# Editing a minibinder against the anti-CBASS protein Acb1

The starting design was a 75-residue minibinder that rested its first helix and part of its sheet against the anti-CBASS protein Acb1. Every structure and binding effect described here came from computation, and none was measured.

Target sequence: MFVIRELLNRNDLIEWAITEGFQEIVPATALHVTIGKFHDPNVGRRLVPAASDLTIRASQRRAVLDFGGIVVLAFGSVKLSRRHAEFRRAGMTWFYRDYTPHVSFALDGMDLRDIRPFDGRLCFGPEIFKPDPILDSLPTG

Starting design: HRSLEDVAQEEANEERDNAIRDLAEEFGVSPSDIGYESVLQRNPDGSFVLPVRFDIRNKDGTWTVVPVNLPILLP

Here is the predicted structure of the unmutated complex.
């Protein structure tokens, strides 16, 4: 089971990505931030989904990174990091050592060093608890 | 020419200050009501993280403790 927030101002990110020259951009409706993944859905069922939106202020302190062939916009949020830590205390296992909030947006295999990260607001909707698919899938970050 | 650690410390200070701003807004307190203890850490893979303990003095005089690991993103 995944816990995500959908990106509400998705067009802003897509327009930025087009302007930066990305050509293999994911569908706008797939833009989200993942906060947690529960292998045991019974652990996650005791948690209450956050009902409010979450806006991340405009910032130049972001990064465009390649996470295993997926291009992401990485950013900071004390609210997301605190929520992730709450999930860990509730029994969530996490594949990575650290939690870095990010939005996966492209599949381009290009040099990212000259890309200026999107610096506008990131407006996220409420938490959505998505069930894992029955078929095996690759881990997502 | 500044070291990677010096750059990472500056980014960590800014991320911490941004976190204090967000916490102050959430808890309805002044940034001056929020203390912190942190030491920048470098992971074996070379990345940086800032473990932070925030101590928030609530309006009623009680304290809330917020332990969190802040990711540090280098320019």
């Amino acid at each position: 089971m995944f816990v995500i927030r959908e990106l509400l101002n998705r067009n802003d990110l897509i327009e930025w990505a087009i302007t930066e020259g990305f050509q293999e951009i994911v569908p706008a409706t797939a833009l989200h931030v993942t906060i947690g993944k529960f292998h045991d859905p019974n652990v996650g069922r005791r948690l209450v989904p956050a009902a409010s939106d979450l806006t991340i202020r405009a910032s130049q302190r972001r990064a465009v990174l390649d996470f295993g062939g997926i291009v992401v916009l990485a950013f900071g949020s004390v609210k997301l990091s605190r929520r992730h830590a709450e999930f860990r205390r509730a029994g969530m296992t996490w594949f990575y050592r650290d939690y870095t909030p990010h939005v996966s947006f492209a599949l381009d295999g290009m040099d990212l060093r000259d890309i200026r990260p999107f610096d506008g607001r990131l407006c996220f909707g409420p938490e959505i608890f998505k069930p894992d698919p029955i078929l095996d899938s690759l881990p997502t970050g | 020419h500044r070291s990677l650690e010096d750059v990472a410390q500056e980014e960590a200070n800014e991320e911490r200050d941004n976190a204090i701003r967000d916490l102050a807004e959430e808890f309805g307190v002044s940034p001056s009501d929020i203390g912190y203890e942190s030491v920048l850490q470098r992971n074996p893979d070379g990345s940086f993280v800032l473990p932070v303990r925030f101590d928030i003095r609530n309006k009623d005089g009680t304290w809330t403790v917020v332990p969190v690991n802040l990711p540090i993103l280098l320019p």

The binder's Ala19, Leu23 and Leu70 gathered around Val78 on a target helix. Along the binder's helix, Glu11, Asp22 and Glu26 formed salt bridges with target Arg61, Arg57 and Arg82, respectively. From the sheet, Asn43 hydrogen-bonded to target Arg97 and Asp98, while Leu73 in the tail lay against target Arg62, Ala74 and Phe75.

Each candidate was made from the baseline, meaning the best design up to that point. All edits were in the binder.

## F27Y

F27Y scored about level with the baseline and was not kept. Phe27, on the binder's helix, had leaned on target Arg82, and tyrosine hydrogen-bonded to it instead. The two ways of meeting the arginine appeared to be of similar value.

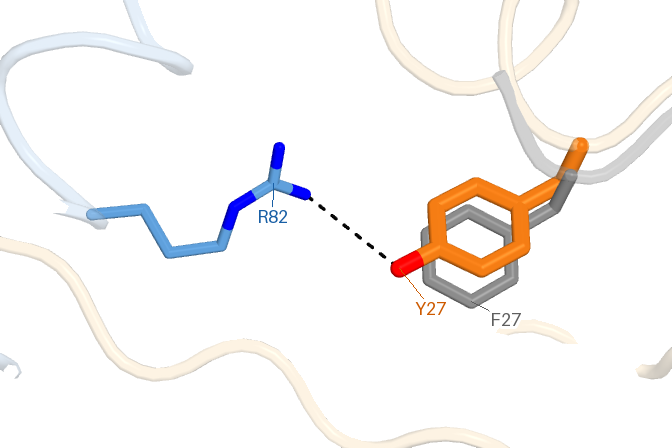
F27Y beside target Arg82, with the old side chain gray, the new one orange and the target blue. In every panel, a dashed line is a polar contact in that particular model; the text follows the consensus of the predictions, so the two can differ.

## E26D/L70I

E26D/L70I was strongly disfavored by the calculation, which found no reliable placement for it. Helical Glu26 had reached target Lys79 and Arg82, and Leu70 on the fourth strand had touched target Val78. Aspartate has a shorter reach and isoleucine branches nearer the backbone, so either conservative edit may have spoiled the fit.

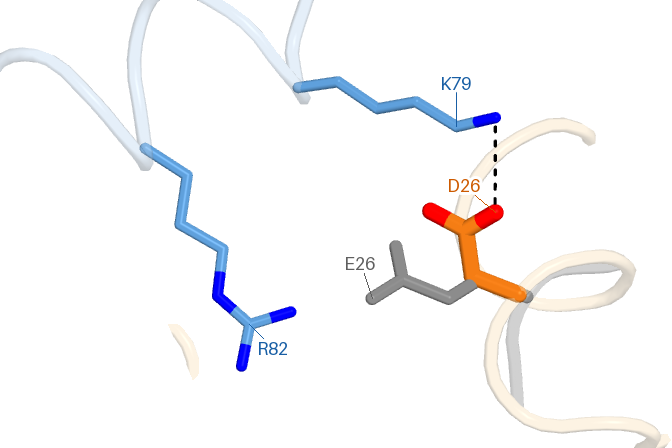
E26D with target Lys79 and Arg82.

## F27Q/F54I

The F27Q/F54I candidate scored far below the baseline, and its binding mode was uncertain. It gave up the ring beside target Arg82 along with Phe54, a third-strand residue that only grazed target Val78. Phe54 may have supported the binder's own core, but the edits were not tested separately.

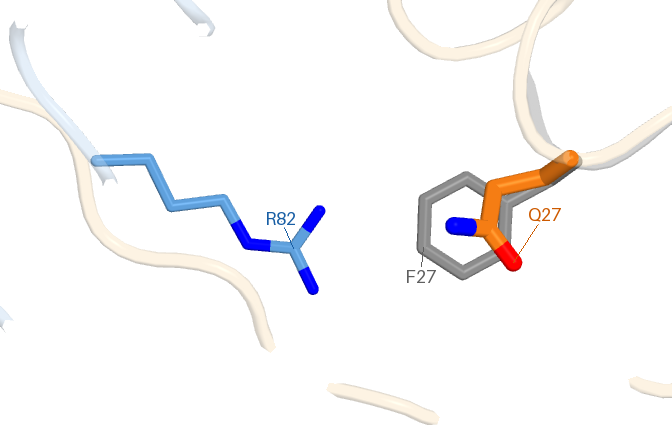
F27Q overlaid on the baseline pose, with target Arg82.

## R21W

R21W was expected to hurt badly. The helix's Arg21 had lain against target Arg57 despite their shared positive charge. Tryptophan removed that repulsion, yet no convincing complex emerged, perhaps because a rigid ring fitted poorly where a flexible chain had been.

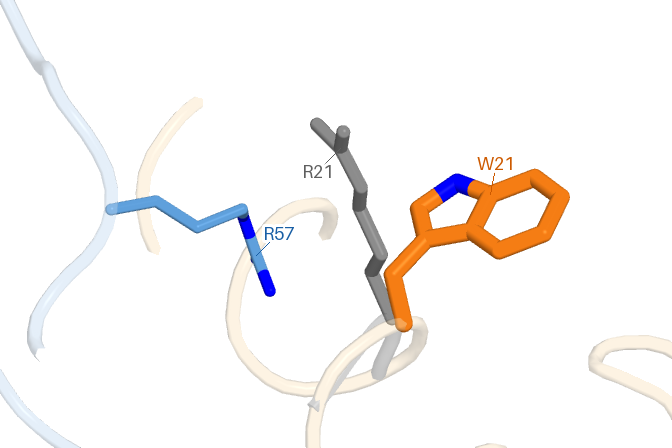
R21W overlaid on the baseline pose, with target Arg57.

## A19S

With A19S, the design was predicted to bind much more tightly, and it became the baseline. Alanine and serine both sat against target Val78 from the helix, so the contacts did not explain the large gain. Serine added a hydroxyl group with little extra bulk.

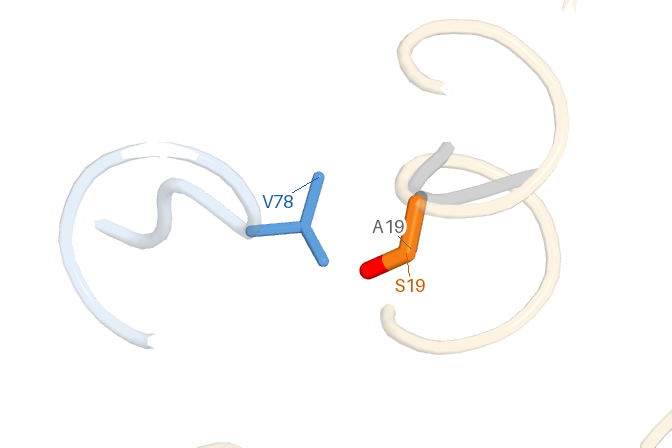
A19S beside target Val78.

## E15W/F54Y/L70M

E15W/F54Y/L70M was expected to be a far weaker binder and could not be placed with confidence. Helical Glu15 had skimmed target Gly76 and Ser77, while Leu70 and, marginally, Phe54 had met target Val78. A bulky tryptophan, an added hydroxyl or a more flexible methionine could each have disturbed this patch.

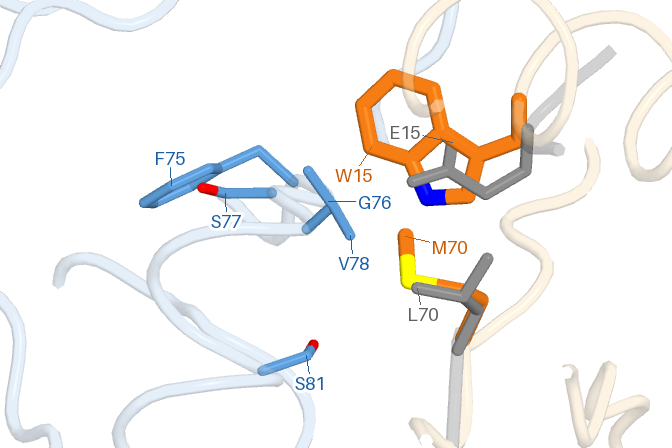
L70M and E15W with target Gly76, Ser77, Val78 and their neighbors.

## P75Q

P75Q made no appreciable difference to predicted binding, so proline stayed. The binder's last residue had lacked a consistent partner, and glutamine reached target Ala63. A contact from a probably mobile chain end seemed to be worth little.

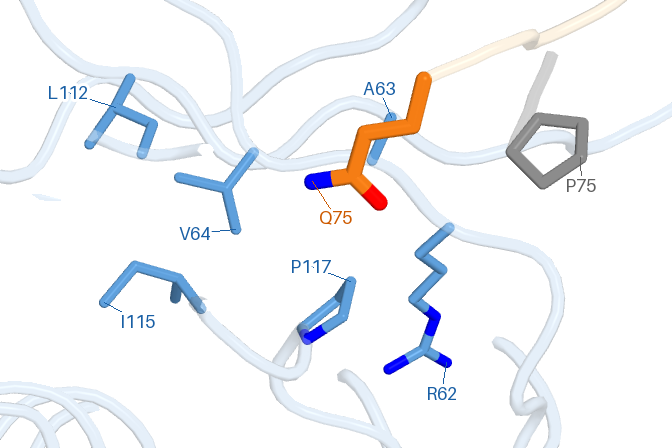
P75Q near target Arg62, Ala63 and Val64, with the old binder overlaid on the new pose.

## E15Q/D22Q

The calculation heavily disfavored E15Q/D22Q and gave no dependable pose. Both edits replaced helix acids with neutral amides. Asp22 had formed a salt bridge with target Arg57, which glutamine cannot do, though losing the charge at Glu15 may also have mattered on this arginine-rich surface.

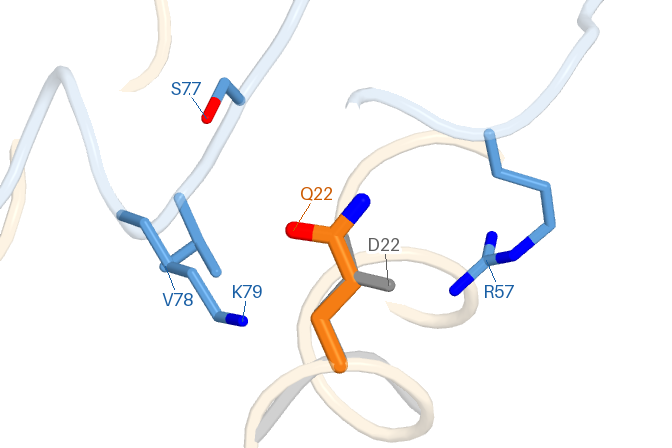
D22Q overlaid on the baseline pose, with target Arg57, Ser77, Val78 and Lys79.

## E15R/V68M

E15R/V68M was predicted to bind far more weakly, with its position on the target unresolved. Val68 on the fourth strand had fitted against target Ser81 and Arg82. Methionine may have crowded that spot, or the new arginine may have been repelled by the target's positive charges.

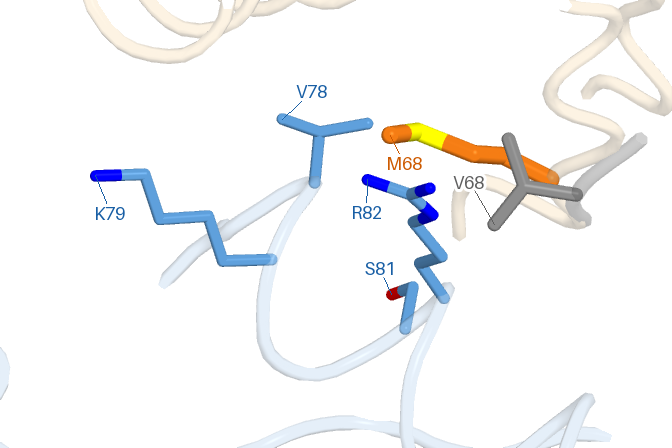
V68M overlaid on the baseline pose, with target Val78, Lys79, Ser81 and Arg82.

## E14G/S19W/V68D

E14G/S19W/V68D scored far below the baseline and yielded no trustworthy complex. Glycine removed the side chain lying along target Arg61 and could have loosened the helix. Tryptophan put bulk where a small serine had met target Val78, and aspartate put charge into Val68's packing site. Any of these could have been responsible.

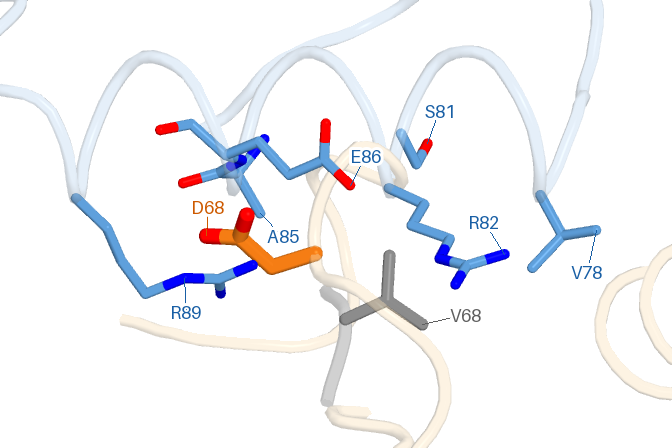
V68D overlaid on the baseline pose, with target Ser81, Arg82 and nearby residues.

## R21E

R21E was disfavored by the calculation and was dropped. It turned the like-charge pairing with target Arg57 into a salt bridge. Binder Glu11 also gained a backbone hydrogen bond to target Arg61, binder Glu15 gained a salt bridge to that arginine, and binder Pro44 met target Arg97. These attractive-looking contacts did not account for the result.

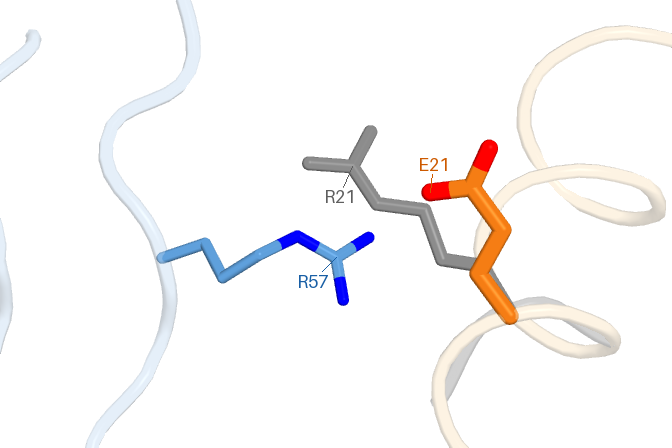
R21E beside target Arg57.

## E26L/L73E

E26L/L73E was expected to hurt severely, and no clear binding mode remained. Leucine could not keep Glu26's salt bridge with target Arg82, while glutamate brought charge to where Leu73 had nestled against target Arg62, Ala74 and Phe75. Either swap plausibly mismatched the local chemistry.

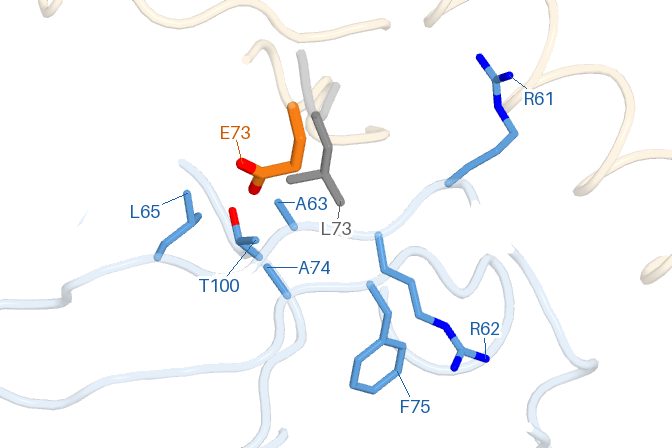
L73E overlaid on the baseline pose, with target Arg62, Ala74, Phe75 and their neighbors.

## E11W/N18D/F27H

E11W/N18D/F27H scored above the baseline and replaced it. Trp11 traded a salt bridge with target Arg61 for packing against it. Asp18 formed a salt bridge with that arginine, which Asn18 had hardly reached, and binder Glu14 and Glu15 did likewise. Farther along the helix, His27 hydrogen-bonded to target Arg82. Surrounding Arg61 with a ring and acids was a plausible benefit, although no single edit could be credited.

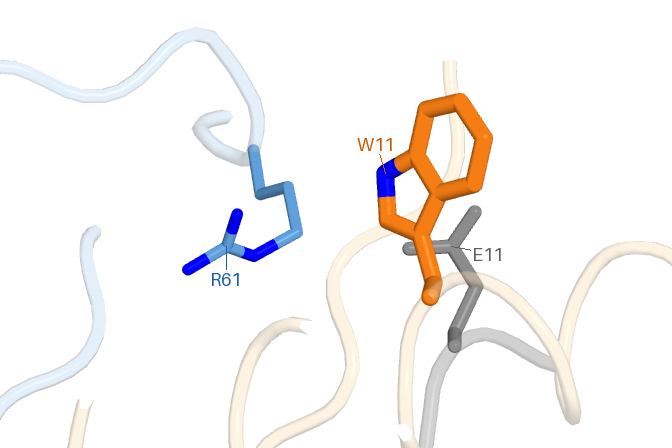
E11W beside target Arg61.

## W11Y/V39E

The W11Y/V39E candidate was expected to be a stronger binder, and both edits were carried forward. Tyr11 kept an aromatic ring against target Arg61, while position 39 on the first strand had no lasting target contact before or after. The smaller ring or the extra negative charge might have helped, but the contacts left the cause open.

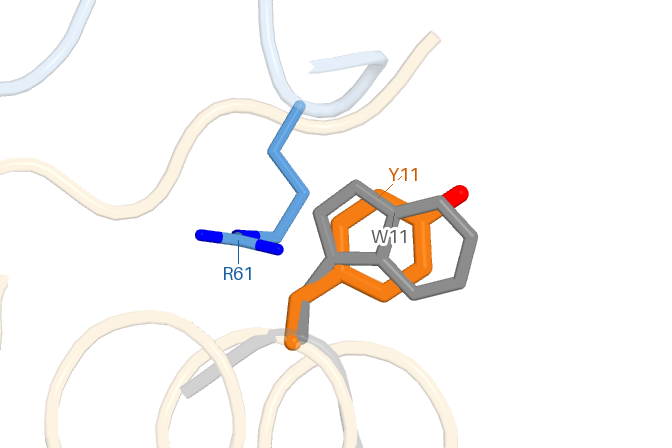
W11Y beside target Arg61.

## D18N/R21E/H27F

D18N/R21E/H27F was predicted to bind more weakly than the baseline. Asn18 rested on target Arg57, which Glu21 scarcely reached, and Phe27 exchanged the hydrogen bond to target Arg82 for packing. Target Arg61 gained a hydrogen bond from binder Tyr11 but lost its salt bridges to binder positions 18 and 15, a possible source of the decline.

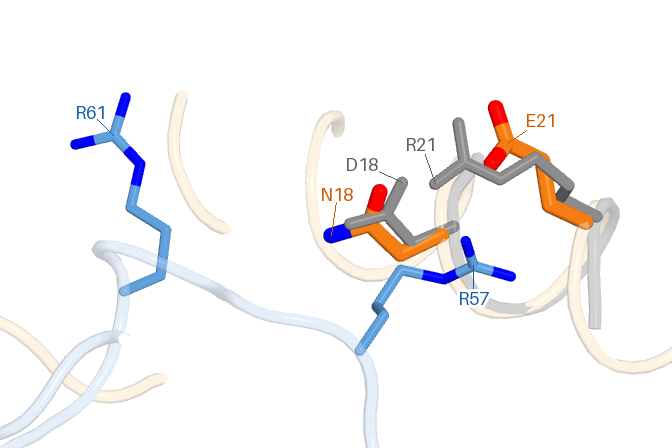
D18N and R21E with target Arg57 and Arg61.

## D18N/R21E/N43Y

The calculation disfavored D18N/R21E/N43Y. On the second strand, Tyr43 lay against target Arg97 and Asp98 and kept the hydrogen bond to Asp98. Binder Asp45 and Ser47 engaged target Arg97, and binder Tyr11 hydrogen-bonded to target Arg61. However, positions 18 and 15 again lost their salt bridges to Arg61, Glu21 only brushed target Arg57, and binder Glu26 lost its bridge to target Arg82. The losses apparently outweighed the gains, and the effect of N43Y alone remained unknown.

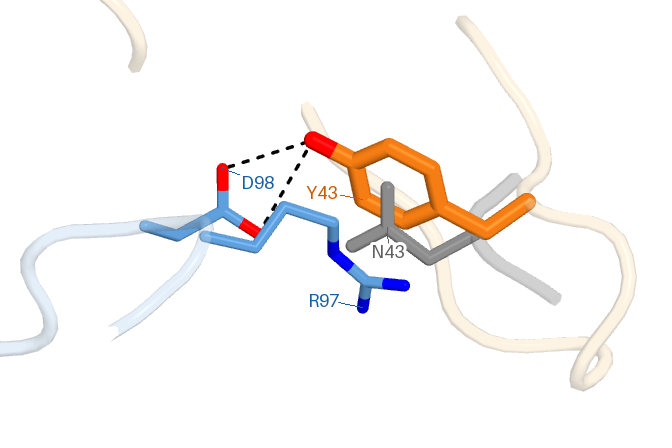
N43Y with target Arg97 and Asp98.

## E15H/P71L

E15H/P71L scored far below the baseline, with no well-defined pose. Histidine removed the charge that had paired Glu15 with target Arg61. Leucine replaced a fourth-strand proline that had touched target Thr100 and may have held the tail in shape. Either loss could have been costly.

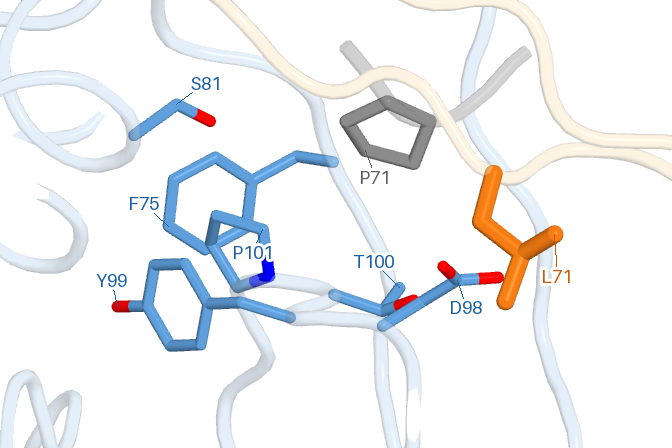
P71L overlaid on the baseline pose, with target Tyr99, Thr100, Pro101 and nearby residues.

## The final design: E11Y/N18D/A19S/F27H/V39E

The best design was the baseline established by W11Y/V39E, which also carried A19S, N18D and F27H. It was predicted to bind far more tightly than the starting design, and its interface was modelled with confidence.

Final sequence: HRSLEDVAQEYANEERDDSIRDLAEEHGVSPSDIGYESELQRNPDGSFVLPVRFDIRNKDGTWTVVPVNLPILLP

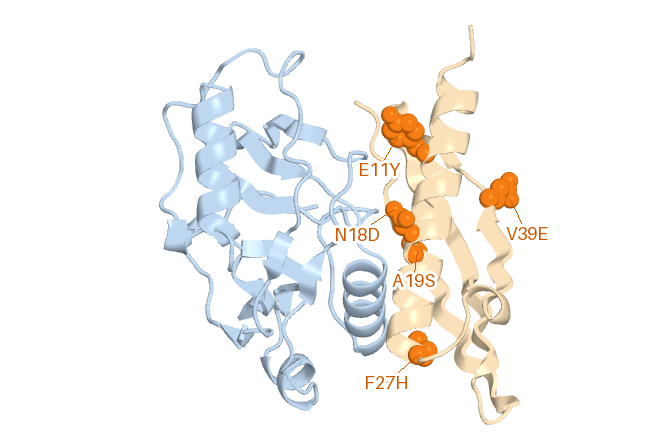
The final complex, with the target pale blue, the binder pale orange and the side chains that differ from the start as orange spheres.

## What Acb1 wanted from a binder

The predictions favored an acidic helix facing the target's arginines. Binder Glu14, Glu15 and Asp18 paired with target Arg61, with an aromatic residue at binder position 11 alongside. Binder Asp22 paired with target Arg57, and binder Glu26 with target Arg82, beside a ring at position 27, where phenylalanine, tyrosine and histidine were all accommodated. Around target Val78, the calculation preferred serine to alanine at binder position 19, supported by Leu23 and Leu70. The binder's nonpolar Val66, Val68, Pro71 and Leu73 and its hydrogen-bonding Asn43 completed the interface.

The predictions went against candidates that replaced Glu15, Asp18, Asp22 or Glu26, put bulk at position 19, or altered the nonpolar residues at 68, 70, 71 or 73, although all of that evidence came from combined edits. Single edits argued for keeping Arg21 over tryptophan or glutamate, and showed that a new salt bridge in a model did not guarantee tighter predicted binding.